# Editing a minibinder against an amidohydrolase family protein

The target is an amidohydrolase family protein from Enterocloster clostridioformis.

Target sequence: MNITTACHCSGGQGLDDCLTAGIDCLEHVYYITQPQVERVKKEDRWVVYTPSYALNDQLLFKFSPHDREGSLREKEIICKCLSGAIEGGLKFGIGTDGLHQGLAQEACYISGLGAKNRDVLAGITINAARICGADKSTGSIAEGKAADFAVLEGNPLDDIEALKKVTSVIQDGTIIF

Starting binder sequence: SFSDVDEDYPLSEKEEEFILDIFFKELIKNGLITKDDIKNLDYDYIIMKDKDIIFVLLTITDKKDPKKVKGTMLLKI

Here is the predicted structure of the unmutated complex.
């Protein structure tokens, strides 16, 4: 069965309700508890991490309902919850939640929370495409077929920050910069 | 560990030639290598595949210094 349903849920009863409803993919999960991590793993569900909200201080202070000190306490809680989910080995993709923080920076945050670089790389590539249900019309490489690529300075498996060092982006065989 | 990555699918010779041609042209265009440099370069890649979705991470290094990365391409097919 492909991933066909997704739900924005931070935690608590809402997350439990999404799981009980049979939702394939749980987005954000900022306050996921360890019992919920165990349930997501046991039920073989997906998560999408969107860490910029909490880990980019400018976004946190802009959107959090708390004062500065309260917002930093919230960040600490969210970092603990997400680190626990990552340590629990959940299947994951990485997303931006439309806040215009680049996907490469989201990946770096997830690496900083303890994910292996190979898993982070998969989280922004193959897993993200699988979660979005992207059409697979290209099928194979041939001259004249559309392909998307990014040229990087460095190997992200060695240093995940290489994802932020893009020199070229080619979409559908056309350079976009 | 991340369970849906399949690293067992090698590129065909034709796929490899196509990817390398694009990558070398891009590196030359940006002044990162010259056409004469190509003979002194090595490459390596990993493949992430799920059914019909394929991503390739391709890294080009200097034969004389394998730790010196000349460029990396992250490619969706």
């Amino acid at each position: 069965m492909n991933i066909t349903t997704a739900c924005h849920c931070s935690g608590g009863q809402g997350l439990d309700d999404c799981l009980t409803a049979g939702i394939d993919c749980l987005e954000h999960v900022y306050y996921i508890t360890q019992p919920q991590v165990e349930r997501v793993k046991k039920e073989d569900r997906w998560v999408v991490y969107t860490p910029s909200y909490a880990l980019n201080d400018q976004l946190l202070f802009k959107f959090s309902p708390h004062d500065r000190e309260g917002s930093l306490r919230e960040k600490e809680i969210i970092c603990k919850c997400l680190s626990g989910a990552i340590e629990g080995g959940l299947k994951f993709g990485i997303g931006t939640d439309g806040l215009h923080q680049g996907l490469a920076q989201e990946a770096c945050y997830i690496s900083g929370l303890g994910a292996k670089n190979r898993d982070v790389l998969a989280g922004i590539t193959i897993n993200a495409a699988r979660i979005c249900g992207a059409d697979k019309s290209t099928g194979s490489i041939a001259e004249g077929k559309a392909a998307d690529f990014a040229v990087l300075e460095g190997n992200p498996l060695d240093d995940i920050e290489a994802l932020k060092k893009v020199t070229s982006v080619i979409q559908d065989g056309t350079i976009i910069f | 560990s991340f369970s849906d990555v399949d690293e067992d699918y090698p590129l065909s010779e034709k796929e490899e030639e196509f990817i390398l041609d694009i990558f070398f042209k891009e590196l030359i265009k940006n002044g990162l290598i010259t056409k004469d440099d190509i003979k002194n370069l090595d490459y390596d890649y990993i493949i992430m595949k799920d059914k019909d979705i394929i991503f390739v991470l391709l890294t080009i290094t200097d034969k004389k210094d394998p730790k010196k990365v000349k460029g990396t391409m992250l490619l969706k097919i």

All structures and binding effects described here are computed, and none has been measured.

## D50L and T72H

The binder's D50, in strand 1, lies against target I126 and forms a salt bridge with target R130. Its T72, in strand 3, pairs backbones with target L152, rests against it, and hydrogen-bonds to the backbone of target G154.

With leucine and histidine in their places, predicted affinity falls sharply, and the starting design remains the incumbent. The variant has no reliable pose to inspect. Leucine cannot form the salt bridge and histidine may crowd the paired strands, so either edit could be responsible.

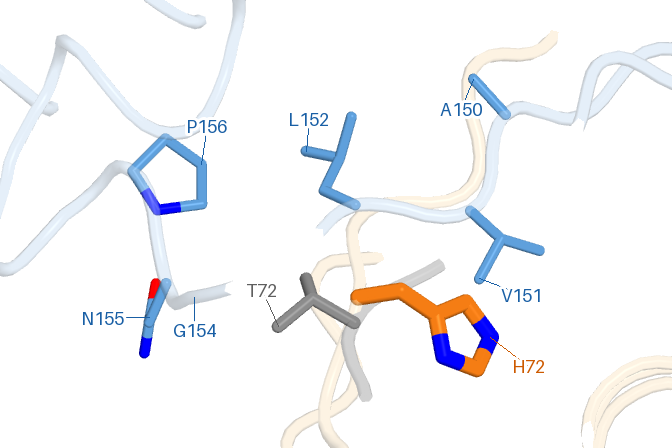
T72H, laid onto the earlier pose near target L152 and G154, with the old side chain gray, the new one orange and target residues blue. In every panel, a dashed line is a polar contact in that particular model; some don't hold up in repeat predictions, and the text doesn't count them.

## T72N and I77L

This design replaces the binder's T72, beside target L152 and G154, with asparagine. It also turns the terminal I77, which touches target I141, into leucine.

The pair scores below the incumbent and is dropped. N72 keeps both hydrogen bonds but leans toward target G154 and N155 instead of L152, while L77 still meets I141. Elsewhere, binder V69 leaves G154 and binder D4 loses its salt bridge to target R130. Asparagine may fit this strand edge less well, though neither edit is tested alone.

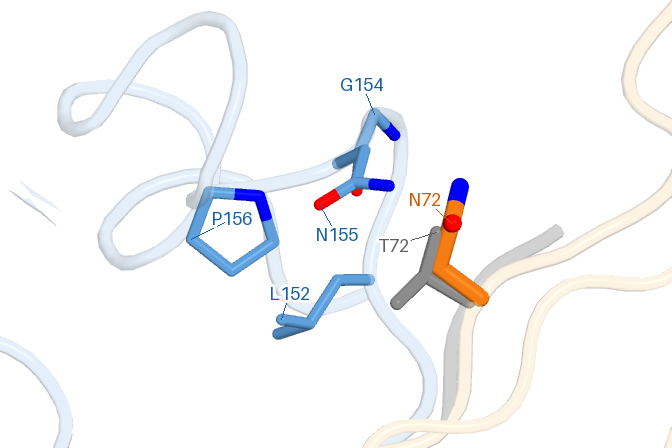
T72N beside target L152, G154, N155 and P156.

## F55L

The binder's F55, in strand 2, covers T125, I126 and A129 on a target helix.

Leucine makes the modelled interaction weaker, so F55 stays. L55 reaches T125 and I126 but not A129. Other contacts come and go, including a new salt bridge between binder K76 and target D148. The likely inference is that the broad ring covers this largely nonpolar surface better than a smaller side chain can.

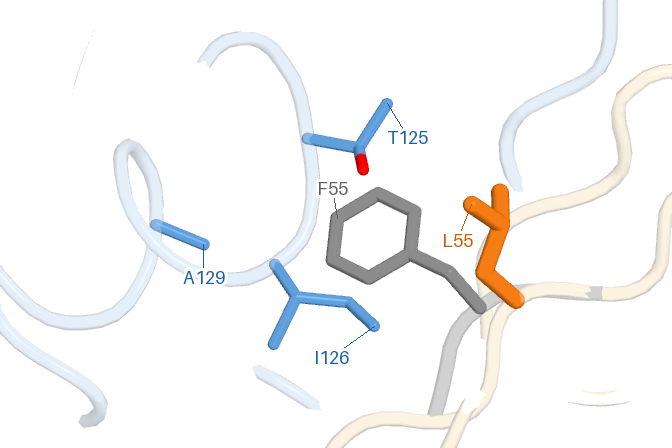
F55L against target T125, I126 and A129.

## S1I and F18W

At the binder's tip, S1 only grazes target D119. F18, in the binder's helix, rests on target I141, A142 and E143.

Together the edits are predicted to be harmless but bring no gain, and the incumbent stands. I1 brushes target D119 and R130, while W18 makes no lasting contact. Since the F18 contacts disappear at no evident cost, they probably contribute little.

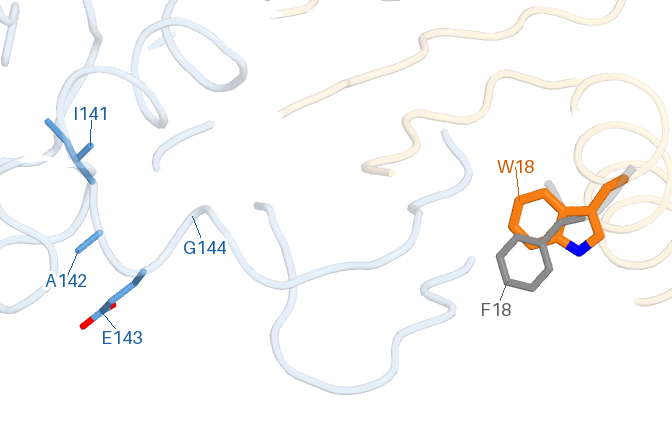
F18W near target I141, A142, E143 and G144.

## N30Q

N30, in the binder's helix, hydrogen-bonds to S168 on a target strand.

Predicted affinity rises with glutamine, and this design becomes the incumbent. Q30 bonds to target T167 as well as S168, although binder K29 loses touch with target I175. Glutamine carries the same amide on a chain one carbon longer, which probably brings both polar neighbors within reach.

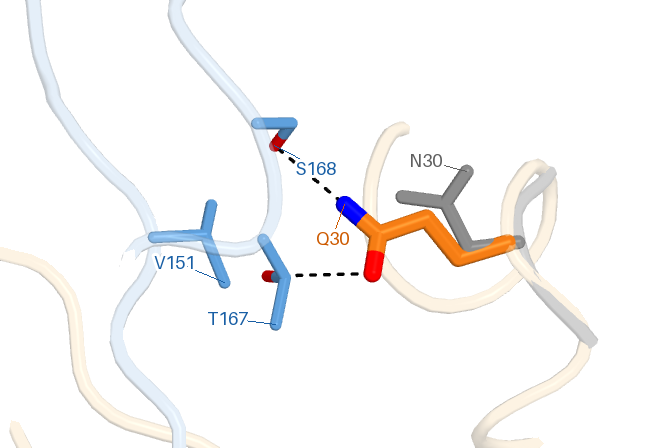
N30Q near target V151, T167 and S168, with the old binder laid onto the new pose.

## L27P

L27, also in the binder's helix, makes only glancing contact with target V151.

Proline is computed to be highly unfavorable and is discarded. No trustworthy pose emerges. Proline lacks the backbone NH that a helix needs for hydrogen bonding, so it probably distorts the segment that presents binder E26 and Q30 to the target. A residue can matter for the fold while hardly touching its partner.

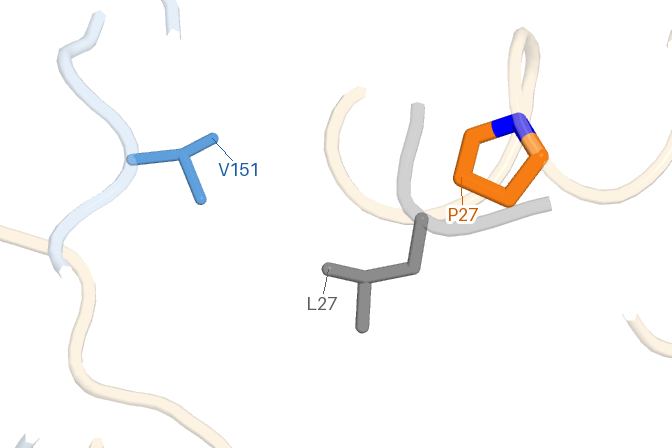
L27P near target V151, with the variant laid onto the earlier pose.

## T72S and L75A

Both edits shrink side chains in the binder's strand 3: T72 bonds to target L152 and G154, and L75 lies against target F149.

The modelled interaction gets stronger, and both edits join the incumbent. S72 keeps the hydrogen bonds while giving up the packing against L152, and A75 still touches F149. Binder M73 now reaches target V151, V69 reaches target N155, and E26 reaches target S168. Less bulk may let the binder settle closer, but the gain cannot be assigned to either edit.

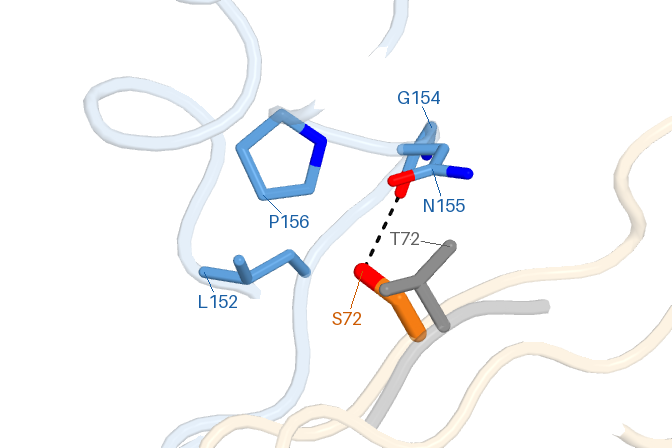
T72S beside target L152, G154, N155 and P156.

## Q30H and L57R

The binder's Q30 hydrogen-bonds to target T167 and S168. Its L57, in strand 2, nestles among target L121, P156 and L157.

This design scores far below the incumbent, which is retained. Without a dependable pose, the cause can only be inferred. Arginine would bring a long, charged side chain into a hydrophobic patch, and histidine may not reproduce glutamine's reach.

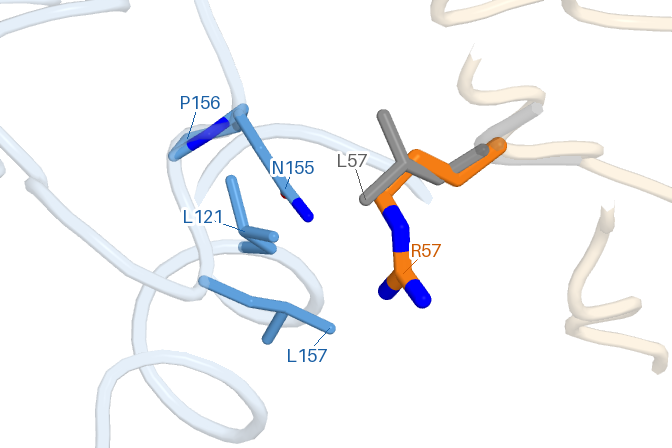
L57R with target L121, N155, P156 and L157.

## E7D and K49Q

In the incumbent, binder loop residue E7 just brushes target R118, and K49 in strand 1 just brushes target I126.

Predicted affinity is essentially unchanged, and neither edit is kept. The shorter D7 has no consistent contact, Q49 stays marginal, and the salt bridge from binder D4 to target R130 disappears. These peripheral interactions appear to carry little weight.

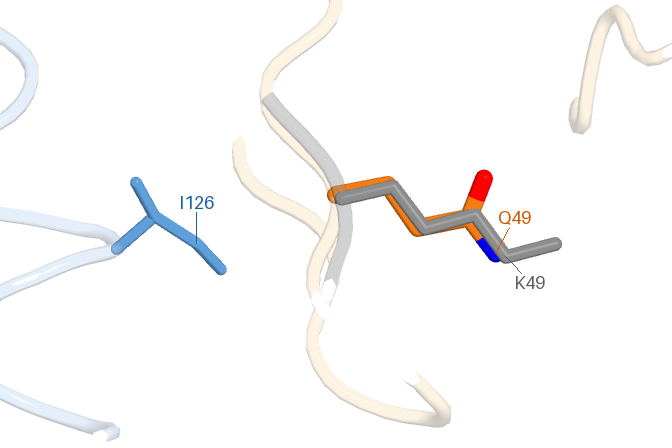
K49Q near target I126.

## K76Q

K76, at the end of the binder's strand 3, makes a backbone-to-backbone hydrogen bond with target D148.

The design scores level with the incumbent, so lysine stays. Q76 preserves the bond and adds contact with target I141. A bond between backbones needs no particular side chain, which likely explains the tolerance.

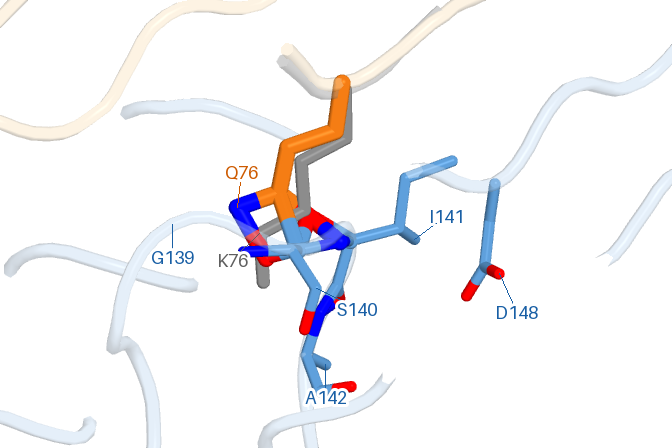
K76Q near target I141 and D148.

## F55R and L57Y

These edits are neighbors on one face of the binder's strand 2. F55 sits on target T125 and I126, and L57 on target L121, P156 and L157.

The combination is predicted to be very harmful and is rejected. Its placement on the target is too uncertain to yield contacts. Arginine would put a charge on a largely nonpolar surface, and tyrosine would add a rigid ring and a hydroxyl where leucine fits. Either or both could disrupt the interface.

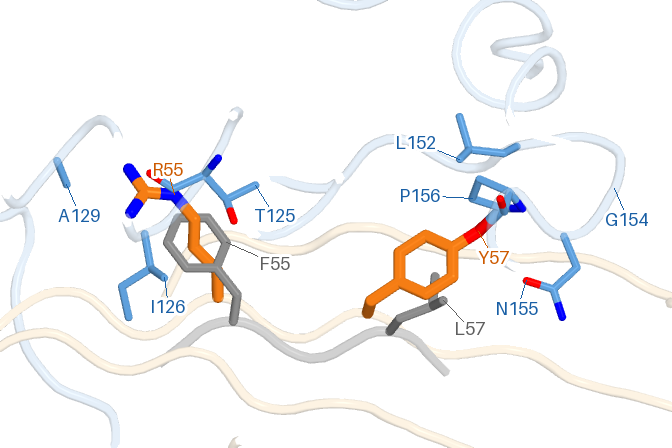
F55R and L57Y with target T125, I126, A129, L152 and P156.

## F23L and V69N

F23, in the binder's helix, leans on target V151, while binder loop residue V69 touches target G154 and N155.

The modelled interaction is about as strong as before, and the incumbent holds. The pose shifts: L23 meets target F149 instead, and N69 touches only G154. Binder E26 trades target S168 for F149, while Q30 gains contacts with target I170 and G173. The gains and losses may simply cancel.

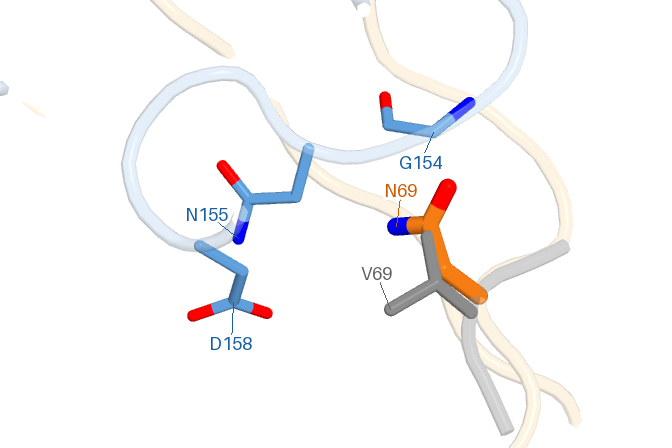
V69N near target G154, N155 and D158.

## L32K and D44E

Neither the binder's L32, in a loop, nor its D44, in strand 1, has a persistent contact with the target.

The pair is computed to be favorable, and both edits are carried forward. K32 forms a salt bridge with target E153, E44 remains out of contact, and binder D4 loses its bridge to target R130. The new charge pair is the most plausible source of the gain, although L32K is not tested alone.

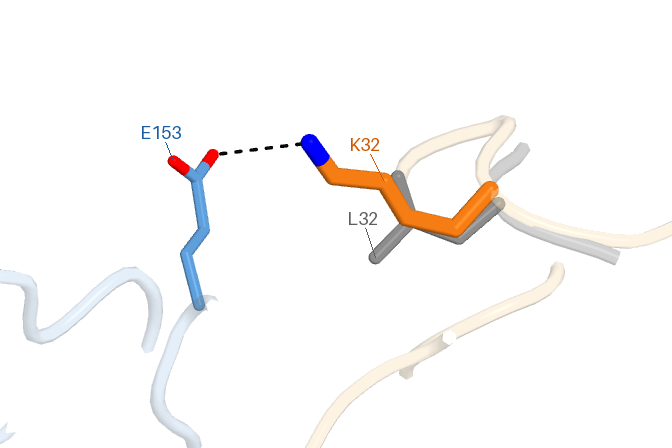
L32K beside target E153.

## L57M and S72P

The binder's L57 contacts target L121, P156 and L157. Its S72 pairs with target L152 and hydrogen-bonds to the backbone of target G154.

Here the modelled interaction gets much weaker, and both edits are abandoned. M57 keeps leucine's partners. P72 retains a backbone bond with L152 and presses against it and target G154, N155 and P156, but loses the bond to G154. Proline is the likelier culprit, since it has neither a hydroxyl nor a backbone NH and constrains the strand, though methionine may contribute.

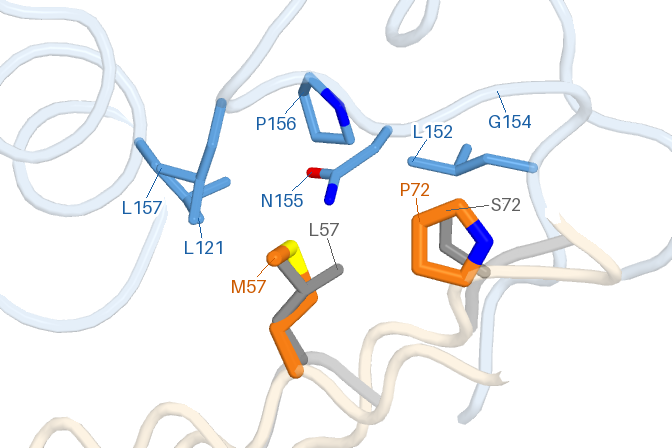
L57M and S72P with target L121, L152, G154, P156 and L157.

## S3G and F23L

S3, near the start of the binder, makes scant contact with target K91. F23, in the binder's helix, still rests on target V151.

This design scores above the incumbent and replaces it. G3 grazes target N127, L23 stays on V151, and binder Q30 regains a hydrogen bond to target S168. The contacts do not clearly explain the gain. F23L was neutral alongside V69N, so its own contribution remains uncertain.

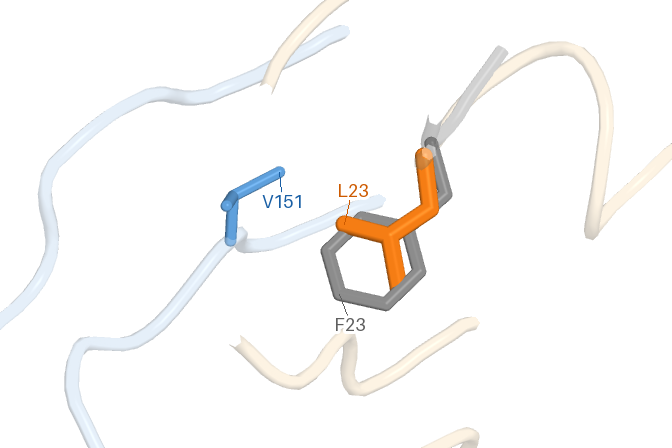
F23L against target V151.

## K51N and L57W

The binder's K51 sits in a loop with no regular target contact, while its L57 now lies against target P156 and L157.

Predicted affinity falls, leaving the incumbent in place. N51 also stays clear of the target. W57 keeps P156 but exchanges L157 for target L152 and L163. The large indole probably cannot sit where leucine does, although an effect of K51N is not excluded.

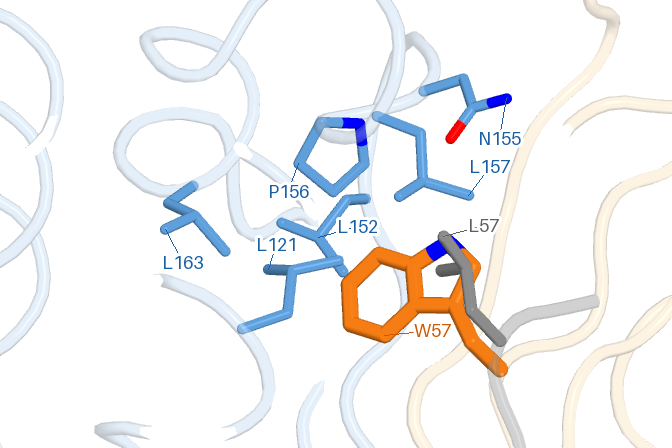
L57W among target L121, L152, P156, L157 and L163.

## The resulting design

The best design carries S3G, F23L, N30Q, L32K, D44E, T72S and L75A. It scores far above the starting binder, and its interface is predicted with confidence.

Final binder sequence: SFGDVDEDYPLSEKEEEFILDILFKELIKQGKITKDDIKNLDYEYIIMKDKDIIFVLLTITDKKDPKKVKGSMLAKI

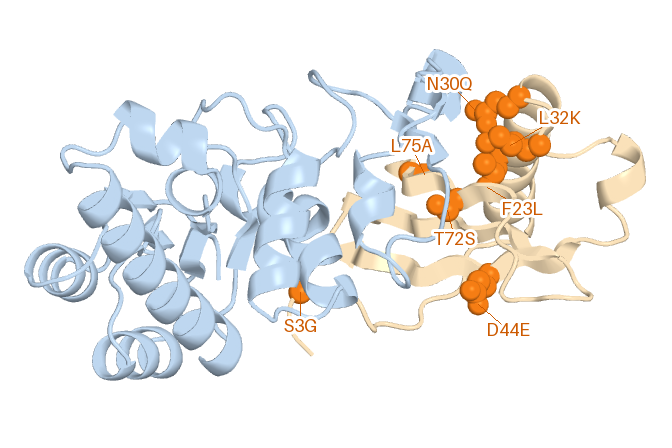
The whole final complex, with the target pale blue, the binder pale orange and side chains that differ from the start shown as orange spheres.

## What this target wants from a binder

The predictions favor a strand that pairs with the target's backbone, with binder positions 72, 74 and 76 bonding to target L152, A150 and D148. Serine at 72 and alanine at 75 do well together, and 76 accepts lysine or glutamine. Designs with histidine, asparagine or proline at 72 all lose ground, though each carries another edit.

Next to that strand, the models favor hydrophobic side chains of the right shape. Binder F55 covers target T125 and I126, supported by M48 and I53, and leucine there is computed to be worse. Binder L57 fits against target P156 and L157. No design with arginine, tyrosine, methionine or tryptophan at 57 matches it, although none of these edits is isolated.

Around this core, the predictions favor nonpolar residues at binder 22 and 23 against target F149 and V151, and glutamine at 30 for target T167 and S168. They also favor keeping the charge pairs of binder K32 with target E153 and binder D50 with target R130, on less direct evidence. Binder positions 1, 7, 18 and 49 appear more forgiving. The changes to avoid, by these predictions, are proline in the helix or pairing strand, and charge or excess bulk in the hydrophobic core of the interface.